# Side-chain substitutions in a nanobody against a DUF2147 protein

The site examined here, on a DUF2147 domain-containing protein from Sphingomonadaceae, posed a mixed chemical problem. Its strands and loops placed leucine, isoleucine and tyrosine side chains beside charged groups and backbone amides, so a binder had to cover nonpolar surface without leaving buried polar groups unpaired.

Target sequence (possibly one domain of the protein): MTGYTWAGLGLAIAGMGAAMAAVPVRADTIHGTWENPTGDVRVLTQPCGEELCGKVTWASDLAKRDASAGGTPNLIGTSLLRNYRQTKPGHWRGNVFVPDLGDTYYSTIKQLDASRIKISGCILGGLLCKSQIWRKI

Starting nanobody (VHH): QVQLVESGGGLVQAGGSLRLSCAASGYTFSLKLMGWYRQAPGKERELVAGIALALDMTYYADSVKGRFTISRDNAKNTVYLQMNSLKPEDTAVYYCAASDSHNGPFNYWGQGTQVTVSS

Backbone model:
């Protein structure tokens, strides 16, 4: 098990040079169920007031054990994506809770297209970030 | 309360090496980040290197990448800055800093240690 690789949201080491596809997105396509790259966690994104929030709707047994070890014994229903505000079309800023680390990080979301979003967790005011691409299901 | 104490500064010739240490004491449980700033005379403080304590993720300013390495000793609440291939422009007071937030601002500061690189 890698250090801060939470099974669902584990911020994988992102390599330089990932292909960039800038597509127009609508705010209503950000709402729905998204699955992390390993397929261990599913998160429902929906409005929370004027913001965007995300809660766990399903997780694998491995993801549940890792979350419990990090201090989150009830992973289903846990708020992972917190208080995101849109900064421009297809872009949000907010906070991500990482259950296996028991902590919350500054985060951005960039919608790549209708079925893919890039979620980044950041430290040092955004100077150092790790990203994952989640897919809509 | 957190106290930070730097050591390891001094005079070194260009091309040489120094290792700075920063020992943290007090309520260190809350710390999320530690890092090194430097300030040359008449210049603003600049962040040189940082480390996220839980994630073991590191940051380096472009001016020091490949020459400086930040590391920590988990057992001692100590962070190190290994400075190799030193240049006269690295001459500065080096400050250890720490934060209870993953994003800053840094709320705890050491008193500083002088590093002087002669040609």

Every outcome came from scoring the interface of a predicted structure, and nothing was measured. In each round, a script made substitutions in the current lead, the best design up to that point. Numbering runs sequentially along each chain and follows no antibody scheme. Residues belong to the binder unless assigned to the target.

## Round 1: Y59->G + N103->S

Y59 in CDR2 rested against target L124 and L127, while N103 in CDR3 touched target I123 and hydrogen-bonded to the backbone of target G125. The double substitution ranked lower than the starting design. No reliable binding geometry emerged, and either the lost ring or the shortened polar side chain could have been responsible.

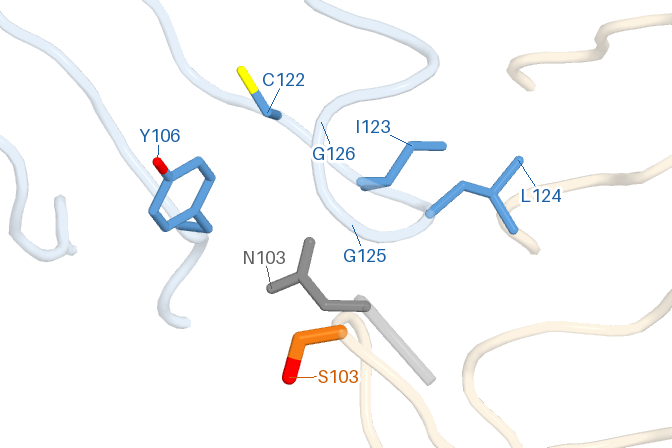
N103->S overlaid on the earlier pose near target I123, L124 and G125, with the old side chain gray, the new one orange and target residues blue. Here and below, any dashes link polar atoms that lie close in one sampled model; the text follows the consensus of the predictions, so the two can differ.

## Round 2: H102->N

H102 in CDR3 lay against target D103, Y105 and I123, hydrogen-bonded to that aspartate and paired its backbone with that of target L124. Asparagine was predicted to be neutral, and the starting design remained the current lead. N102 kept both hydrogen bonds and the packing against target Y105 and I123, suggesting that an amide could stand in for the imidazole ring.

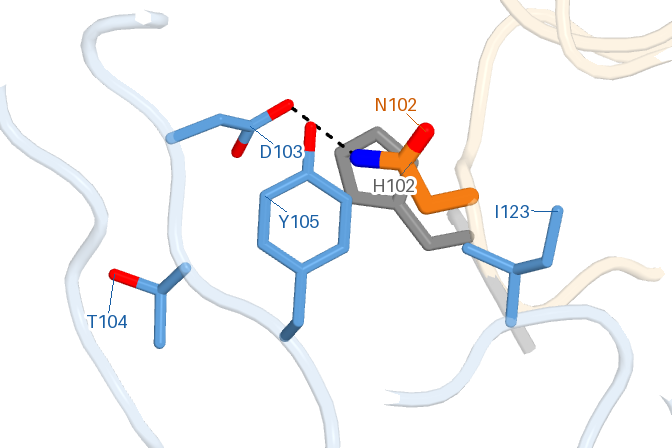
H102->N beside target D103, T104, Y105 and I123.

## Round 3: K32->R + A54->R + L55->I

K32 in CDR1 formed a salt bridge with target D103. In CDR2, A54 had no consistent partner and L55 touched target L101 and Y105. Predicted binding was stronger with the three substitutions, and all were carried forward.

R32 kept the salt bridge and also packed against target D103. R54 formed its own salt bridge to that aspartate and a hydrogen bond to the backbone of target L101, while I55 contacted target Y105. Elsewhere, L33 reached target I123, M57 reached target C129, and D56 gained a backbone hydrogen bond with target K130. Fuller pairing of the carboxylate and closer packing may both have helped, although this round did not separate the substitutions.

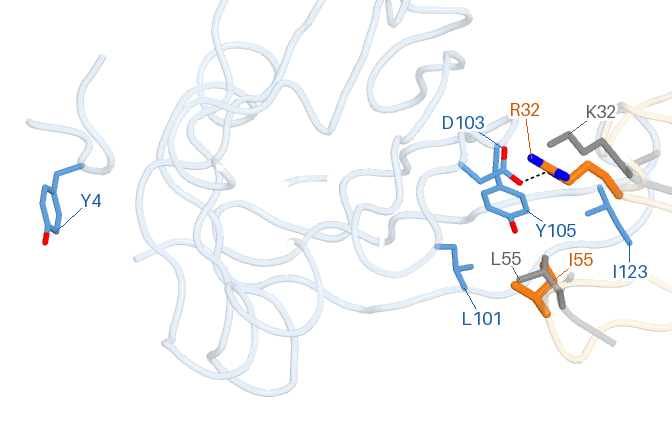
L55->I and K32->R with target L101, D103, Y105 and I123.

## Round 4: D56->E

D56 in CDR2 met the target through its backbone hydrogen bond with target K130. Lengthening the acid by one methylene was predicted to be tolerated, with no gain to displace the current lead. E56 only grazed the lysine, so that hydrogen bond probably contributed little.

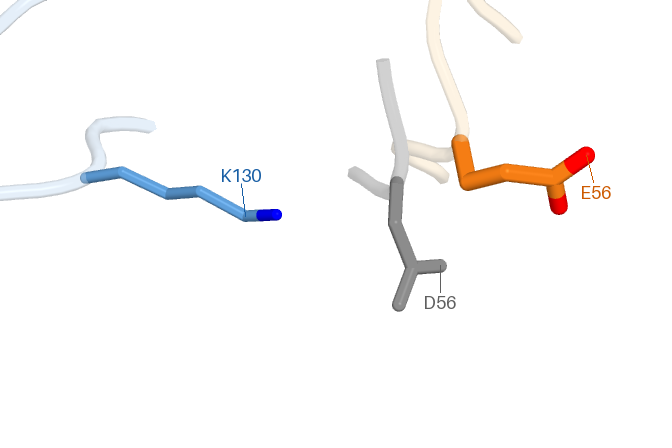
D56->E next to target K130.

## Round 5: R32->H + I55->A + Y59->F

R32 was paired with target D103, I55 leaned on target Y105, and Y59 covered target L124 and L127. This variant scored far below the current lead and could not be placed on the target with confidence. It gave up a dependable positive charge, nonpolar bulk and a hydroxyl together, and any of these losses might have mattered.

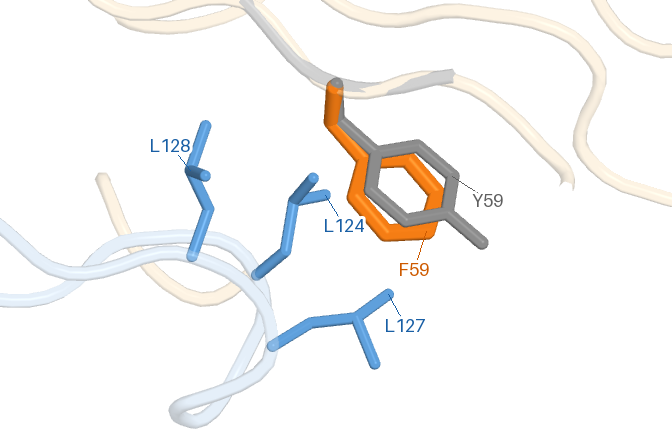
Y59->F superimposed on the earlier pose, with target L124, L127 and L128.

## Round 6: F106->L

F106 in CDR3 packed against target L124. Leucine here was predicted to be deleterious and was not retained. The modelled complex was too uncertain to give new contacts. Because both side chains are nonpolar, the size or flat face of the ring probably mattered, either for covering the target leucine or for supporting CDR3.

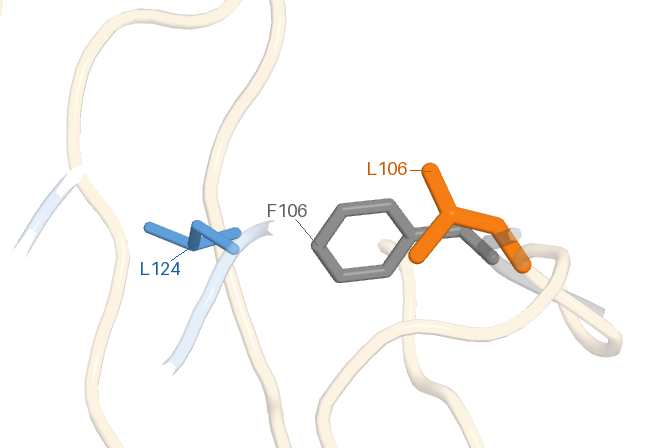
F106->L overlaid on the earlier pose beside target L124.

## Round 7: H102->N + N103->D

In the current lead, H102 hydrogen-bonded to target D103 and Y105, packed against both and target I123, and paired with the backbone of target L124. N103 hydrogen-bonded to the backbones of target L124 and G125. The variant ranked higher and became the current lead.

N102 kept the bonds to target D103 and L124 and the packing against target Y105 and I123. Binder D103 lay against target G125 and bonded to its backbone, while R54 lost its salt bridge with target D103. The contacts alone did not explain the gain. Since H102->N had been neutral in an earlier background, the benefit plausibly came from the new aspartate, a good acceptor for a backbone NH, or from the combination.

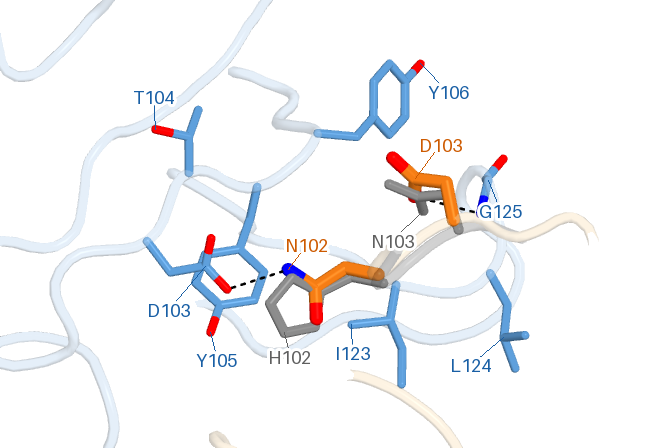
H102->N and N103->D near target D103, Y105, I123, L124 and G125, with the old binder superimposed on the new pose.

## Round 8: Y59->H

The ring of Y59 lay across target L124 and L127. With histidine in its place, predicted binding was weaker, and tyrosine stayed. H59 still touched both leucines, but a smaller, more polar ring probably covered them less well and cost more to remove from water.

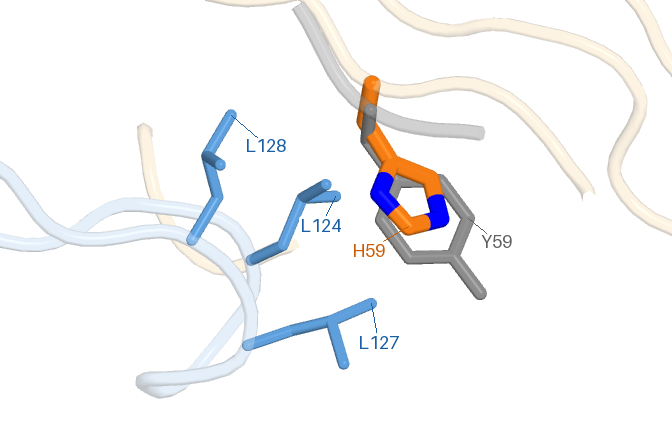
Y59->H with target L124, L127 and L128.

## Round 9: D103->V

Binder D103 sat against target G125 and hydrogen-bonded to its backbone. Valine was predicted to be severely damaging, leaving the current lead unchanged. V103 instead contacted target N95, T104, Y105 and Y106. L33 lost target L124, and N102 lost both its packing against target I123 and its backbone bond with target L124. A valine side chain cannot hydrogen-bond, and removing this polar anchor appeared to let CDR3 slip away from the target loop.

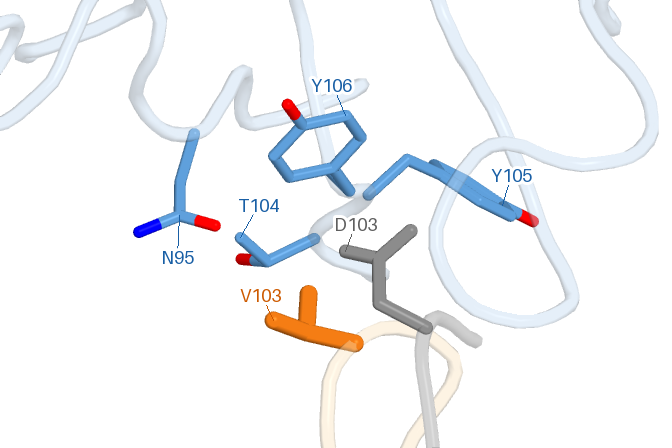
Binder D103->V with target N95, T104, Y105 and Y106, the old binder overlaid on the new pose.

## Round 10: M57->Y + N102->Y

M57 in CDR2 lay among target I123, L128, C129 and K130. N102 bonded to target D103 and the target L124 backbone while touching target Y105 and I123. The two tyrosines scored below the current lead and were dropped.

Y57 gained a hydrogen bond to the backbone of target G121 but lost target C129. Y102 kept the earlier contacts and added a hydrogen bond to target Y105, and R54 regained its salt bridge with target D103. These extra bonds did not account for the decline, which might have reflected the cost of accommodating one or both bulky rings.

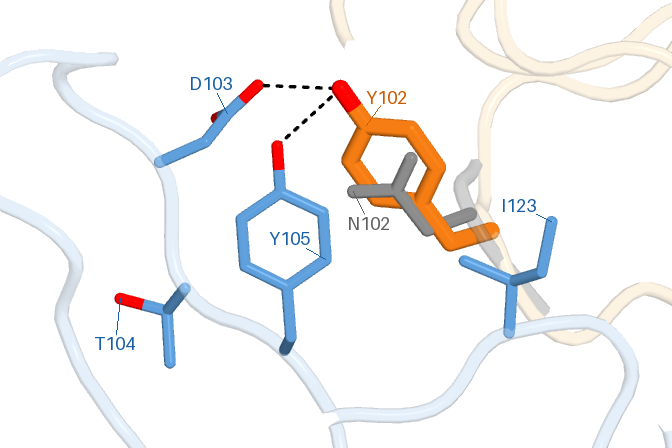
N102->Y among target D103, T104, Y105 and I123.

## Round 11: D56->T + Y59->D + D103->S

D56 had a backbone hydrogen bond with target K130, Y59 contacted target L124 and L127, and binder D103 bonded to the target G125 backbone. Predicted binding became much weaker, and the variant was set aside without a dependable model of the complex. A carboxylate facing two leucines was a plausible liability, as was the shorter side chain at binder position 103, but neither was tested alone.

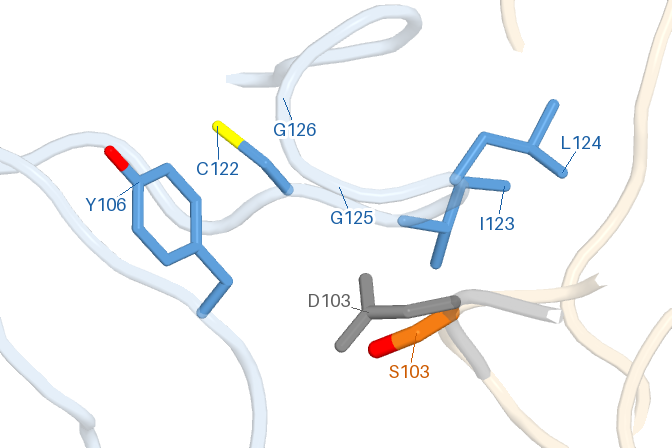
Binder D103->S near target I123, L124, G125 and G126.

## Round 12: Y59->F + D103->K

Both original residues engaged the same stretch of the target, Y59 at target L124 and L127 and binder D103 at target G125. The pair of substitutions ranked far lower than the current lead, and its placement was uncertain. Lysine reversed the charge and could not accept a hydrogen bond through its side chain, which may explain the fall, although the missing tyrosine hydroxyl could also have contributed.

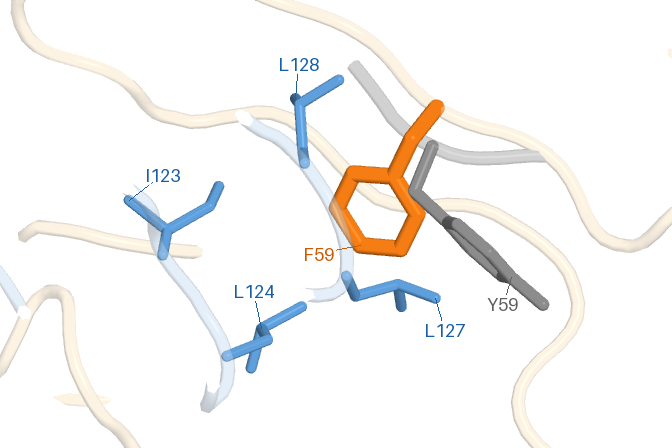
Y59->F beside target I123, L124, L127 and L128.

## Round 13: R32->L + T58->I + Y59->S

R32 formed a salt bridge with target D103, T58 in CDR2 only brushed target L128, and Y59 rested on target L124 and L127. Together the substitutions were predicted to be strongly deleterious, and none was kept. No trustworthy contacts could be read. Losing both the charge pair and the aromatic cover was a likely cause, while the effect of I58 remained unknown.

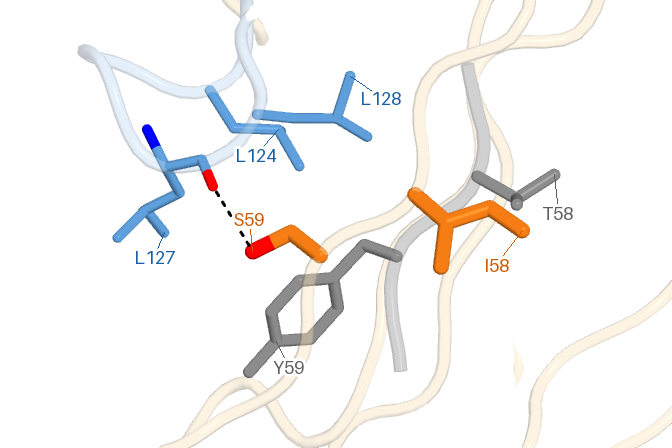
Y59->S and T58->I with target L124, L127 and L128.

## Round 14: D56->S

D56 contributed a backbone hydrogen bond with target K130. The serine variant ranked about level with the current lead, which kept its aspartate. S56 made the same bond, suggesting that a negative charge was not needed here despite the nearby lysine.

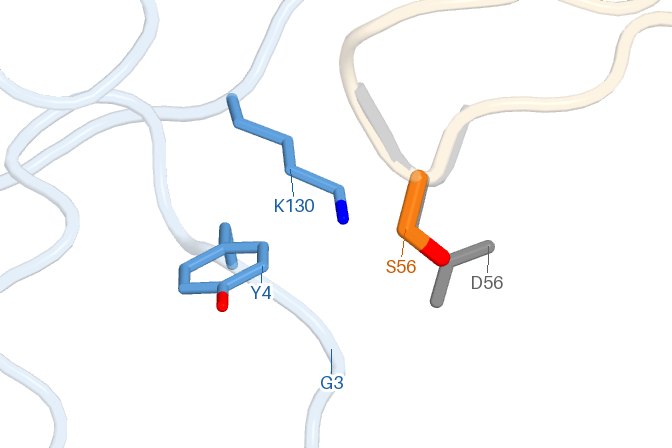
D56->S with target G3, Y4 and K130.

## Round 15: D56->Q + N102->R

D56 bordered target K130, while N102 fitted against target Y105 and I123 and bonded to target D103 and L124. This combination scored far below the current lead and yielded no convincing arrangement on the target. Position 56 had accepted other side chains, so arginine was the likelier cause. Although its charge complemented target D103, it may have fitted poorly where the two backbones met.

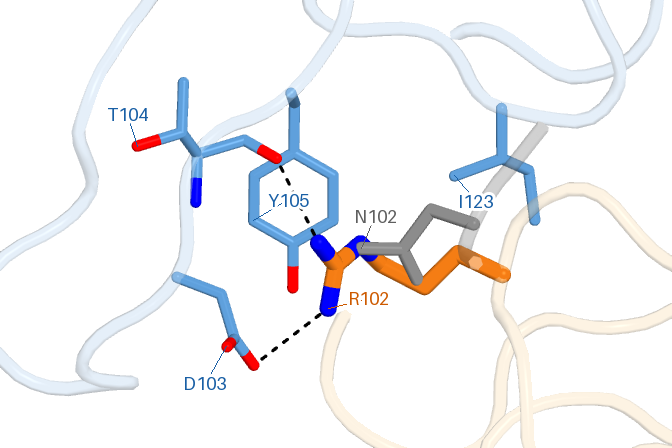
N102->R near target D103, T104, Y105 and I123.

## Round 16: D56->E

This substitution recurred in a binder now carrying N102 and D103, where D56 still made its backbone hydrogen bond with target K130. It was predicted to be neutral and was not adopted. E56 preserved the bond this time, consistent with a contact that depended little on the side chain.

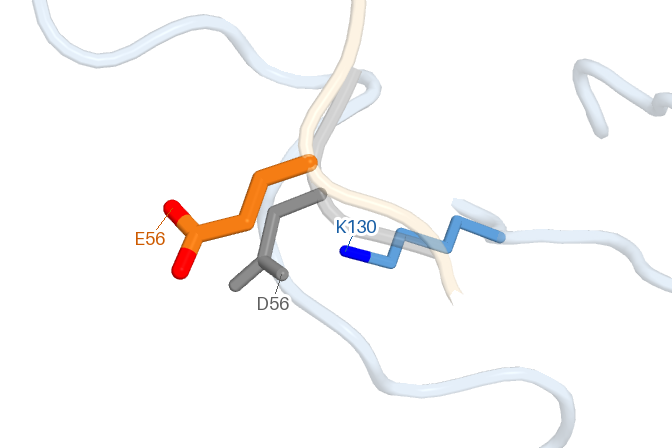
D56->E alongside target K130.

## Round 17: A52->G

A52 in CDR2 made only glancing contact with target I123. Removing its methyl group was predicted to be beneficial, and the variant became the current lead. G52 touched target I123 just as lightly, so the contacts offered no explanation. Glycine may have relieved crowding or let CDR2 adopt a more favorable backbone shape.

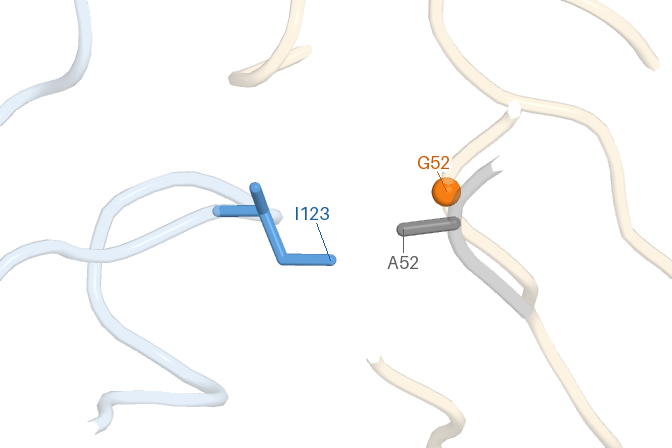
A52->G next to target I123.

## Round 18: I55->L

I55 packed against target L101 and Y105. Returning to the starting leucine ranked lower, so isoleucine stayed. L55 kept both partners and added target I123, but neighboring R54 lost the hydrogen bond it had by then formed with the backbone of target G102. The beta-branched isoleucine may have held this part of CDR2 in a better position.

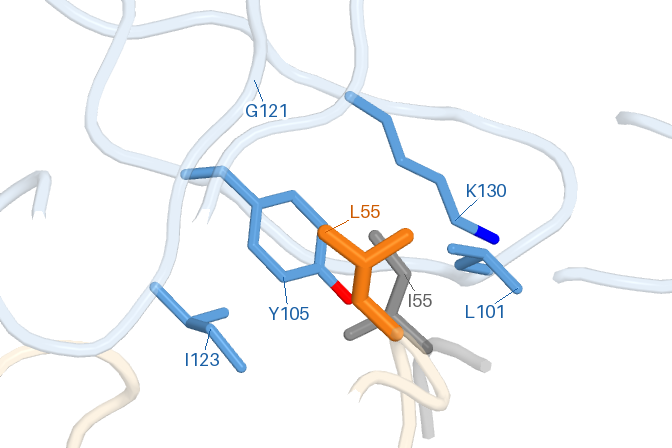
I55->L among target L101, Y105, G121, I123 and K130.

## The best design

The best design came from round 17 and carried K32->R + A52->G + A54->R + L55->I + H102->N + N103->D. It ranked far higher than the starting nanobody, and its interface was predicted with moderate confidence.

Final sequence: QVQLVESGGGLVQAGGSLRLSCAASGYTFSLRLMGWYRQAPGKERELVAGIGLRIDMTYYADSVKGRFTISRDNAKNTVYLQMNSLKPEDTAVYYCAASDSNDGPFNYWGQGTQVTVSS

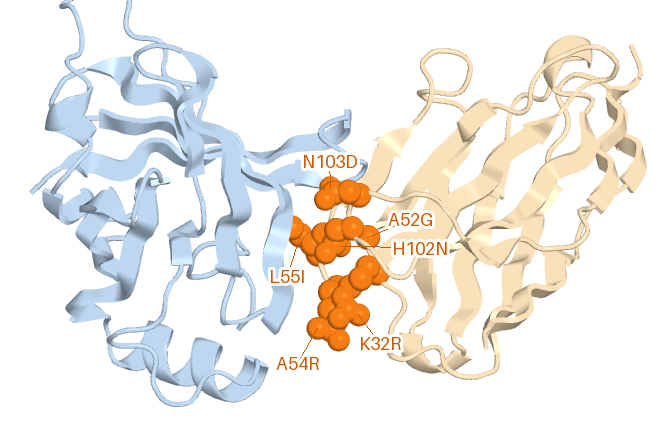
The whole final complex, with the target pale blue, the binder pale orange and side chains that differ from the start shown as orange spheres.

## What the predictions favored at this site

The predictions favored nonpolar cover over target I123, L124, L127 and L128, supplied by L33, M57, Y59 and F106. Single substitutions supported tyrosine over histidine at binder position 59 and phenylalanine over leucine at 106, pointing to large aromatic rings around target L124. In CDR2, isoleucine was preferred to leucine at 55, against target L101 and Y105, and glycine to alanine at 52.

The polar part of the site was best served by short hydrogen-bonding side chains in CDR3. N102 linked target D103 with the backbones of target T104 and L124, and histidine had performed comparably in the starting background. Binder D103 held the backbone of target G125. R32 supplied a salt bridge to target D103 and R54 bonded to the target G102 backbone, although neither arginine was tested alone. Position 56 accepted aspartate, glutamate or serine.

The clearest things to avoid were valine at binder position 103 and smaller side chains in place of the aromatics at 59 and 106. On the less direct evidence of combined substitutions, the predictions also disfavored serine or lysine at 103, tyrosine or arginine at 102, tyrosine at 57, and loss of the positive charge at 32.